# Designing a minibinder against SlyD

The target is the FKBP-type peptidyl-prolyl cis-trans isomerase SlyD from Prevotellaceae.

Target sequence: MMEKYISIYYRLCDVTDGQNELIEEFSKDYPYHCILGIGELLDEFERQISEIEAGHEFDITLRPEQAYGEYSDEKVVEIEKETFVVDGAFDNENVYEDAVIPLRDEDGNYLKGIVMEVRDNSVIVNLNHPLAGRVLNFHGGVIENREASNKDVNNIIEEYDCVGNHCNCNCNCEDNNSKHQGECRCRHRRRE

Starting binder: RFFKMNLKELKKYLKKASDEEIIELLYFYFGKGGPAYFQYASKEERKFMKKLRRKYIKVMLRRR

A model of the two together, with the target as the first chain:
């Protein structure tokens, strides 16, 4: 099966119990690009948008079992403070309420947690996905939906956050006086 | 039970990760779900996620 390239814009809202909280938005000017068929998107969302031709809108609501699953109290864990000691001291700079911390379990699996509470001898960490238990609405439209080309894949792979220091350019050039960019080859993507 | 990792260590790990480790890292660290995680990520974490996404796409296209 040939993989599909899709470009979409949408608002993602948490609509659990009738609320309407905006979670994420991709505009027509800054859309989301992806390759379908490689397991990157929620299965049901991917299935529905794959059927939508360019120029058409969608309004897709997913229940937790189609999204990030139910919230589980068992995924709220208590972790000994020793886990977060660096150079003999608790890592106050990175471990605080609402901080996101990367972790590894005993089986070597990678995960991240959100700090709920720092106690005297332990840290309470929430390992649930932030949207676990939520009913999600994707409302937007399809800009492109076609067979993926090598160019499409390369554009996604080489997409950069184009703020000055994001080019990994070792040039600290002064724009007014001199350019020390002779050996610097910044590759800026201005287009998709 | 749990071991803290920092982003610097994750970046070093990603440079040498096997195909299985890349899939595992994307699946368990970020979850399946595309853009929803970007809102919860710091600037440096977003850079890491872009690098991971690049490697993941290559792995998955190679495996089919």
């Amino acid at each position: 099966m040939m993989e599909k390239y899709i470009s979409i814009y949408y608002r993602l809202c948490d609509v659990t119990d009738g609320q309407n909280e905006l979670i994420e938005e991709f505009s027509k000017d800054y859309p989301y690009h992806c390759i379908l068929g490689i397991g990157e998107l929620l299965d049901e969302f991917e299935r529905q948008i794959s059927e939508i031709e360019a120029g058409h809108e969608f309004d897709i609501t997913l229940r937790p079992e189609q999204a990030y699953g139910e919230y589980s109290d068992e995924k709220v864990v208590e972790i000994e403070k020793e886990t977060f000691v660096v150079d003999g001291a608790f890592d106050n700079e990175n471990v605080y309420e609402d901080a996101v911390i990367p972790l590894r379990d005993e089986d070597g699996n990678y995960l991240k947690g959100i700090v709920m509470e720092v106690r005297d001898n332990s840290v309470i960490v929430n390992l649930n996905h932030p949207l676990a238990g939520r009913v999600l609405n994707f409302h937007g439209g399809v800009i492109e939906n076609r067979e993926a080309s090598n160019k499409d894949v390369n554009n996604i792979i080489e997409e950069y956050d184009c703020v000055g220091n994001h080019c990994n350019c070792n040039c600290n050039c002064e724009d007014n006086n001199s350019k020390h960019q002779g050996e610097c080859r910044c590759r800026h993507r201005r287009r998709e | 039970r749990f071991f803290k990792m920092n982003l610097k260590e994750l970046k070093k790990y990603l440079k040498k990760a096997s195909d299985e480790e890349i899939i595992e890292l994307l699946y368990f660290y970020f979850g399946k779900g595309g853009p929803a995680y970007f809102q919860y990520a710091s600037k440096e974490e977003r850079k890491f996620m872009k690098k991971l996404r690049r490697k993941y796409i290559k792995v998955m296209l190679r495996r089919r």

Every structure and binding outcome here comes from prediction rather than measurement.

## The binder's N-terminal loop

Does methionine in place of Lys4 make the binder stick better?

Prediction: No, binding stays roughly where it was, so the starting design remains the incumbent, the best so far. Methionine keeps the contact with target Phe84 and trades a salt bridge to Asp91 for packing against Val95 and Ile101. The two may be of similar value.

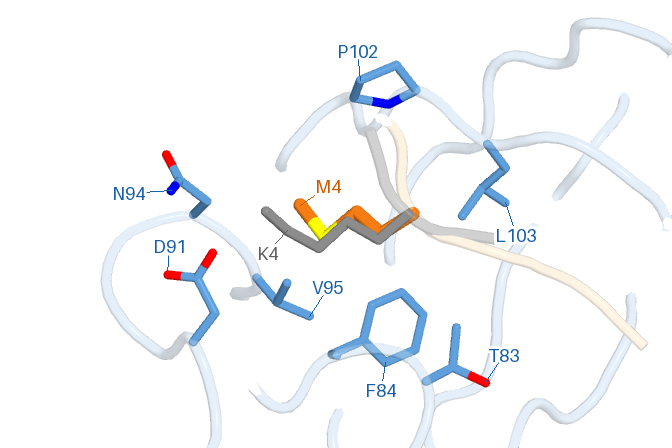
Methionine (orange) in place of binder Lys4 (gray), with target residues in blue, including Phe84, Asp91 and Val95. Only one of the repeated predictions is pictured each time, with dashes for its possible hydrogen bonds; the discussion ignores those that don't recur across predictions.

Where does lysine in place of Phe3 belong: stronger binder, weaker binder or no change?

Prediction: No change. The ring's packing on target Arg104, Asp105 and Glu106 disappears, but the backbone hydrogen bond to Arg104 survives, suggesting that the main chain matters more here.

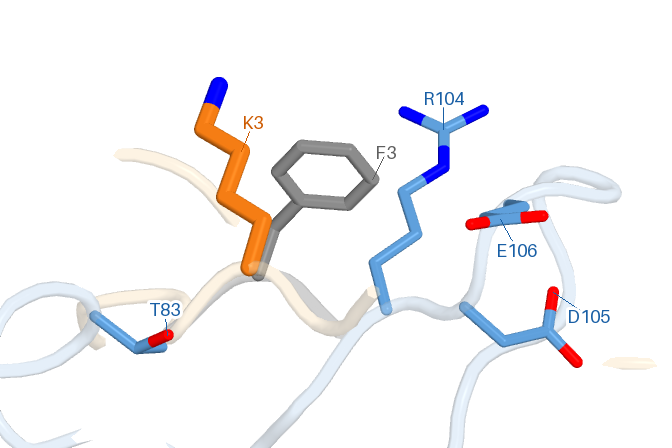
Lysine in place of Phe3, beside target Arg104, Asp105 and Glu106.

Should the variant with serine in place of Arg1 keep, gain or lose binding?

Prediction: Likely to keep it. Both residues rest against target Glu106 and hydrogen-bond to it, so the long, positive side chain appears dispensable.

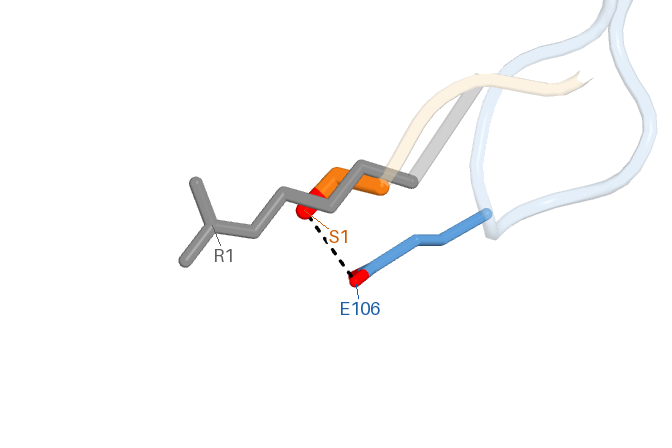
Serine in place of Arg1, beside target Glu106.

## The central loop and third helix

Does valine in place of Phe38 compromise binding?

Prediction: No, it matches the incumbent. Neither residue holds a steady contact with the target, which may be why the ring is not missed.

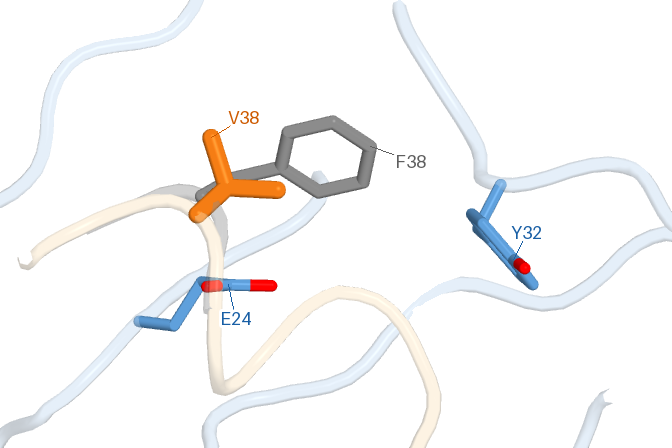
Valine in place of Phe38, with target Glu24 and Tyr32.

Is the variant with asparagine in place of Lys58 a stronger binder?

Prediction: No, equivalent. Lysine's contact with target Ile157 goes, while binder Ala36 gains a backbone hydrogen bond to target Glu24. The loss seems either minor or offset.

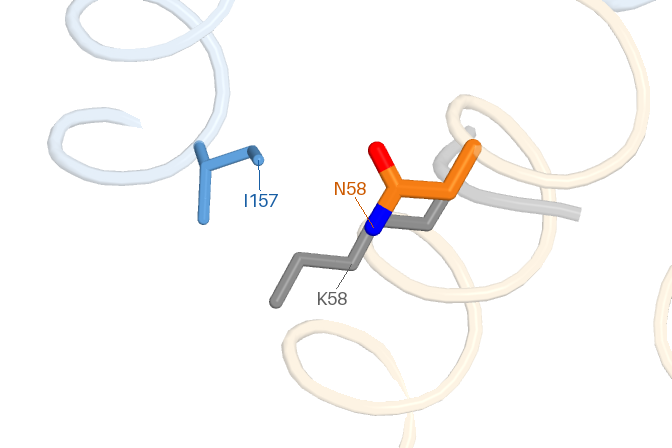
Asparagine in place of Lys58, with target Ile157.

How is binding affected by phenylalanine in place of Tyr56?

Prediction: Positively, and this variant becomes the incumbent. Removing the hydroxyl costs a hydrogen bond to the backbone of target Ile38, but the ring still lies against Ile38 and Glu40 and now meets Gly39. A hydroxyl must shed water to enter an interface, and this one's bond may not repay that cost.

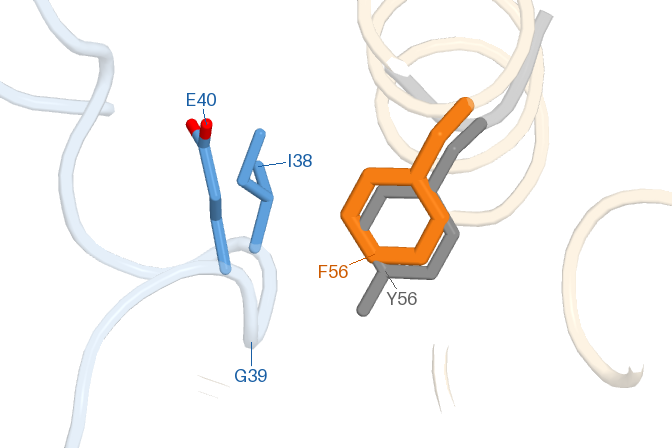
Phenylalanine in place of Tyr56, beside target Ile38, Gly39 and Glu40.

## In and around the binder's helices

Does methionine in place of Phe28 help the binder stick?

Prediction: Yes, it improves binding, and the edit is carried forward. Phenylalanine only grazes target Asn109, Tyr110 and Leu111, whereas methionine settles against Asn109. Elsewhere, binder Tyr40 reaches target Ile23, and binder Tyr13 loses its hydrogen bond to target Tyr110. A flexible chain may fit here more easily than a rigid ring.

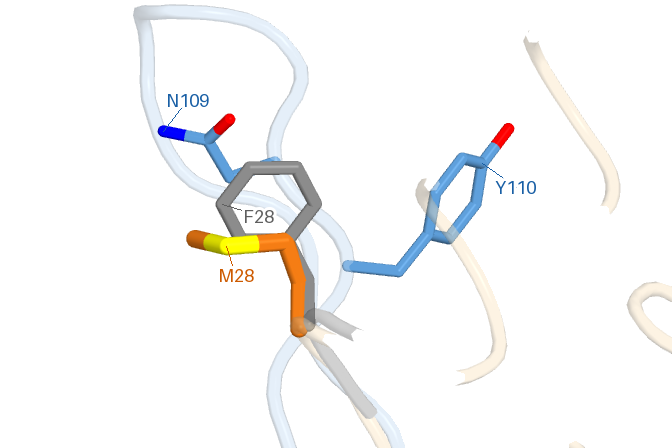
Methionine in place of Phe28, beside target Asn109 and Tyr110.

Does serine in place of the binder's Glu24 count as stronger, weaker or no change?

Prediction: No change. Either side chain merely brushes target Asn109, so the negative charge probably contributes little.

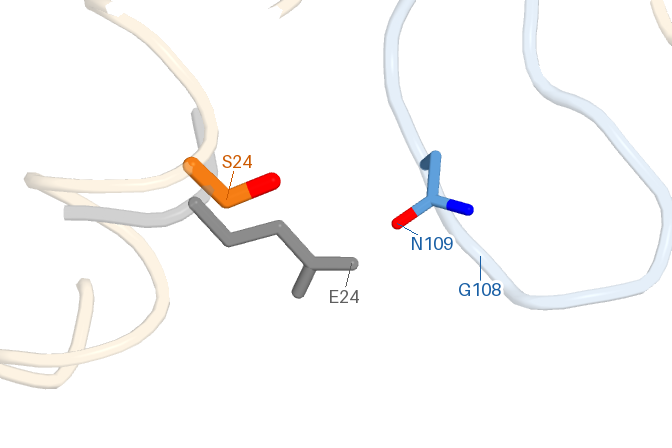
Serine in place of binder Glu24, with target Gly108 and Asn109.

With lysine in place of Gln39, is the binder expected to keep, gain or lose binding?

Prediction: Likely to keep it, and the incumbent stays. Lysine preserves the packing on target Ile23 and adds hydrogen bonds with target Leu22 and Glu24. These may simply replace equally good bonds to water.

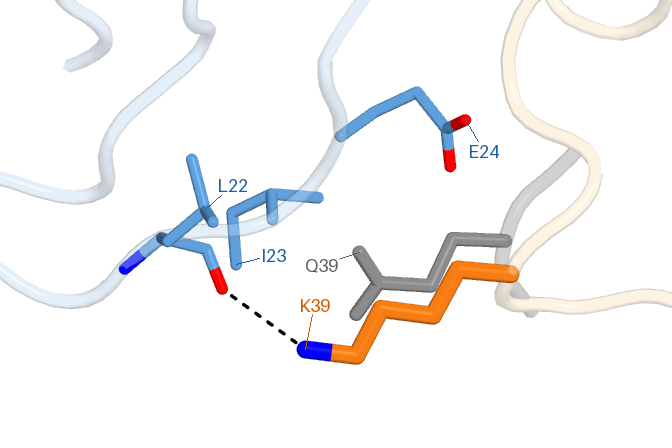
Lysine in place of Gln39, beside target Leu22, Ile23 and Glu24.

Does isoleucine in place of Tyr29 compromise binding?

Prediction: Yes, severely. Tyrosine spans target Pro102, Leu111 and Lys112, while isoleucine reaches only Lys112. Binder Phe3 also stops packing against target Arg104. A short, branched side chain apparently cannot cover this patch as the ring does, even though it is hydrophobic.

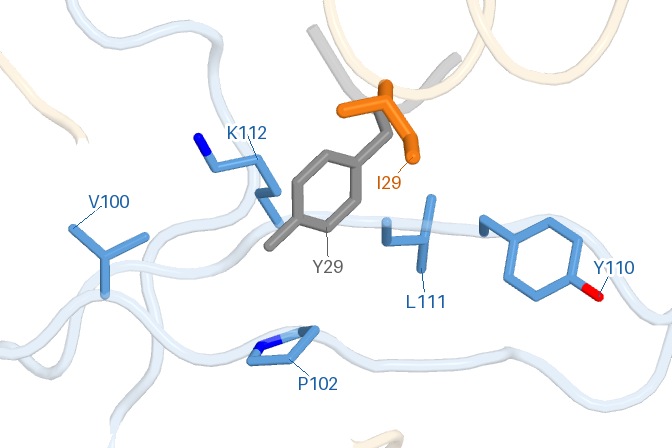
Isoleucine in place of Tyr29, with target Pro102, Leu111 and Lys112.

Is the variant with methionine in place of Tyr13 stronger than the incumbent?

Prediction: No, weaker. Both residues touch target Tyr110, but one aromatic ring may meet another more favorably than a flexible chain does. Binder Phe3 again loses its packing on target Arg104, which could contribute.

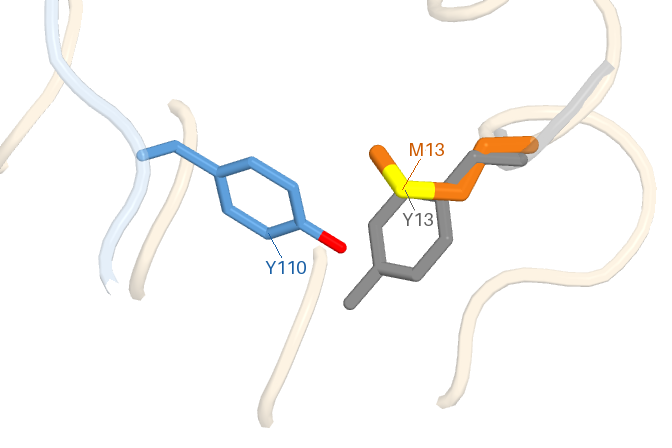
Methionine in place of Tyr13, beside target Tyr110.

How does asparagine in place of Glu45 affect binding?

Prediction: Negatively. Glutamate forms a salt bridge with target Lys112, whereas the shorter, neutral asparagine finds no lasting partner. Losing the charge pair is a plausible cause, though binder Leu61 also slips off target Ile38.

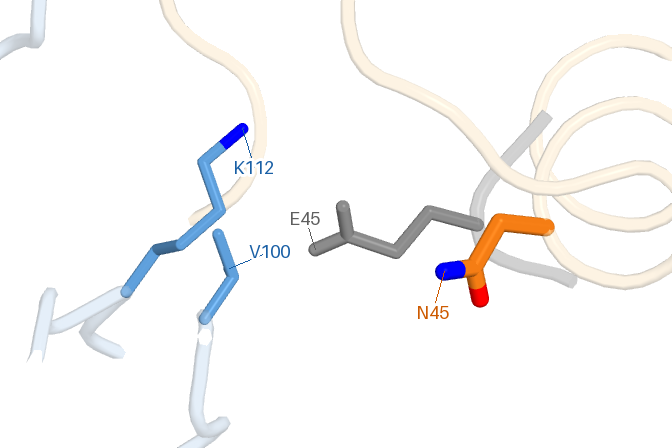
Asparagine in place of Glu45, with target Val100 and Lys112.

Does histidine in place of Tyr27 give the binder a better grip?

Prediction: No, it makes binding worse. Histidine keeps the hydrogen bond to the backbone of target Gly39 but no longer packs there, and contacts elsewhere with target Ile23 and Ile38 fall away. The larger ring seems to supply a fit that the bond alone cannot.

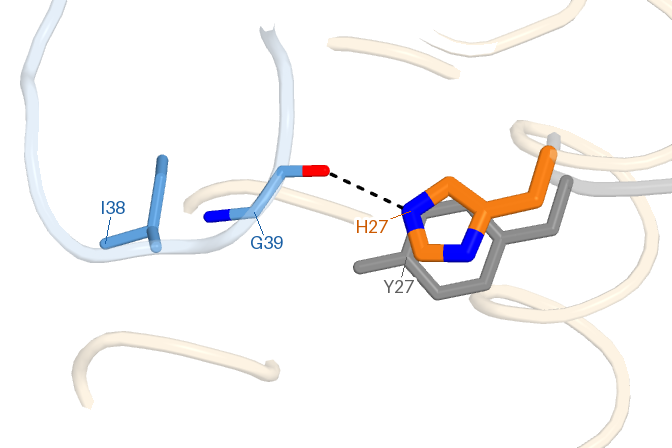
Histidine in place of Tyr27, beside target Ile38 and Gly39.

Which bin suits arginine in place of Met28 together with histidine in place of Glu45: stronger, weaker or no change?

Prediction: No change, so neither edit is kept. Arginine lies against target Asn109 as methionine does, while histidine gives up the salt bridge to target Lys112. That bridge therefore looks less than essential: arginine may compensate, or histidine may be better tolerated than asparagine.

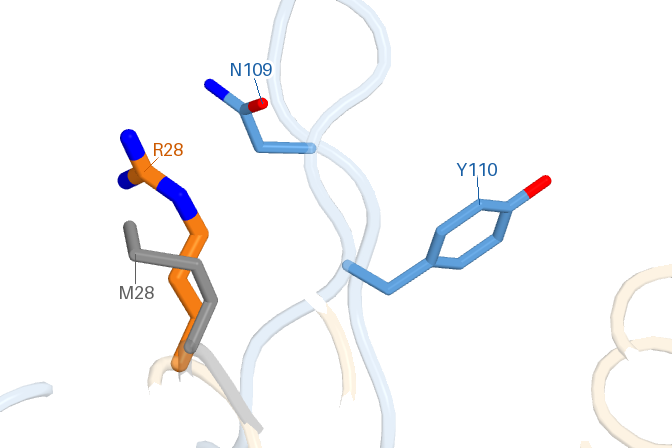
Arginine in place of Met28, beside target Asn109 and Tyr110.

## The central loop and the chain ends

Should proline in place of Gly34, combined with tyrosine in place of Ala41, keep, gain or lose binding?

Prediction: Likely to gain binding, and both edits enter the incumbent. Glycine only skims target Glu40, whereas proline nestles among target Tyr10, Tyr32, Leu41, Phe45 and Phe138. Its binder neighbours Gly33 and Pro35 gain backbone hydrogen bonds to target Leu42 and Tyr10, respectively. Binder Tyr41 lightly touches target Lys112, where alanine has no steady contact.

Proline's nonpolar ring suits an aromatic pocket and may stiffen the loop, but the edits arrive together, so neither can be credited alone.

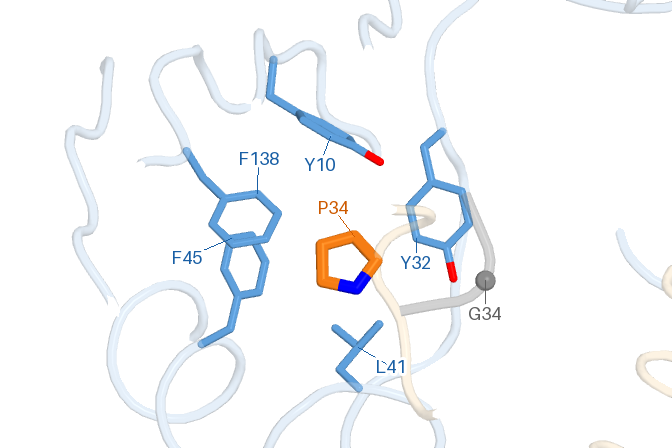
Proline in place of Gly34, with the old binder laid onto the new pose, among target Tyr10, Tyr32, Leu41, Phe45 and Phe138.

Is binding compromised by valine in place of Leu61?

Prediction: Yes, it is. Leucine touches target Glu3, Ile38 and Val153, and valine retains only Val153. Both are hydrophobic, so reach is the likely difference.

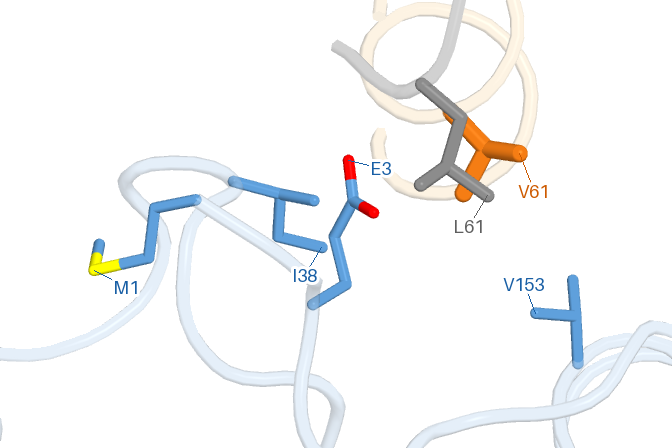
Valine in place of Leu61, with target Glu3, Ile38 and Val153.

Does valine in place of Phe3 yield a stronger binder than the incumbent?

Prediction: No, an equivalent one. Packing on target Arg104 and Asp105 is lost, while the backbone hydrogen bond to Arg104 holds. As with lysine here, the ring appears optional, which also makes its lost packing a doubtful explanation for the setbacks at binder positions 13 and 29.

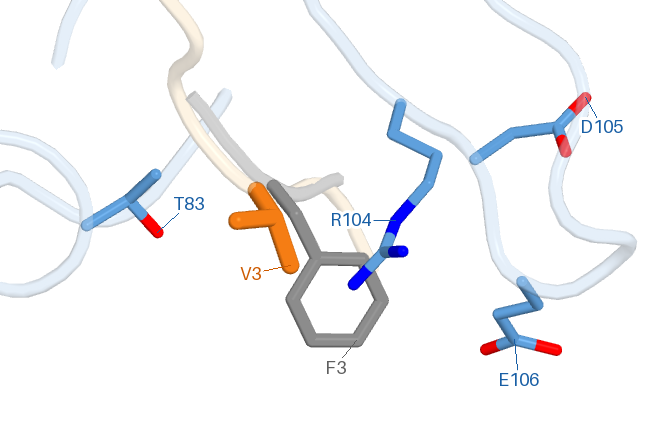
Valine in place of Phe3, beside target Arg104 and Asp105.

## What SlyD wants from a binder

The best design overall carries methionine in place of Phe28, proline in place of Gly34, tyrosine in place of Ala41 and phenylalanine in place of Tyr56. It is predicted to bind far better than the start, with a confidently modelled interface.

Final binder: RFFKMNLKELKKYLKKASDEEIIELLYMYFGKGPPAYFQYYSKEERKFMKKLRRKFIKVMLRRR

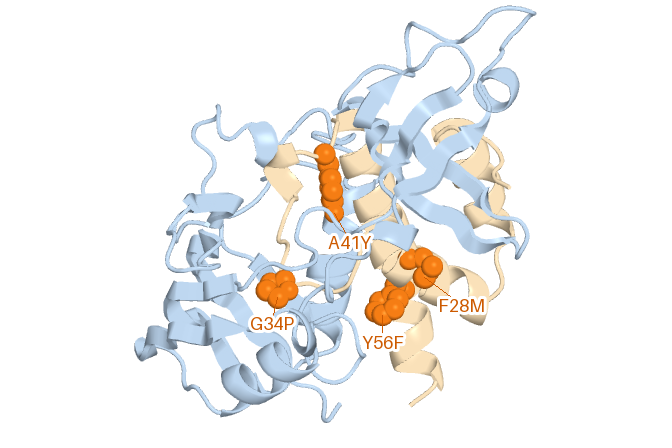
The final complex, with the target pale blue, the binder pale orange and side chains that differ from the start as orange spheres.

The predictions favor tyrosines at binder positions 13, 27 and especially 29, facing target Tyr110, Gly39 and the Pro102 patch, respectively. Around target Ile38, they favor phenylalanine at binder position 56 and leucine's reach at 61. Flexible methionine suits position 28, and Pro34, seated in the target's aromatic pocket, is favored jointly with binder Tyr41. Glutamate is a sensible choice at 45, opposite target Lys112, although one paired variant manages without it.

Binder positions 1, 3, 4, 24, 38, 39 and 58 tolerate the replacements tried, with no predicted gain. The edits to avoid are those that shorten or shrink side chains at 13, 27, 29, 45 and 61 in the ways seen above. In these models, well-fitted packing is a better guide than added hydrogen bonds.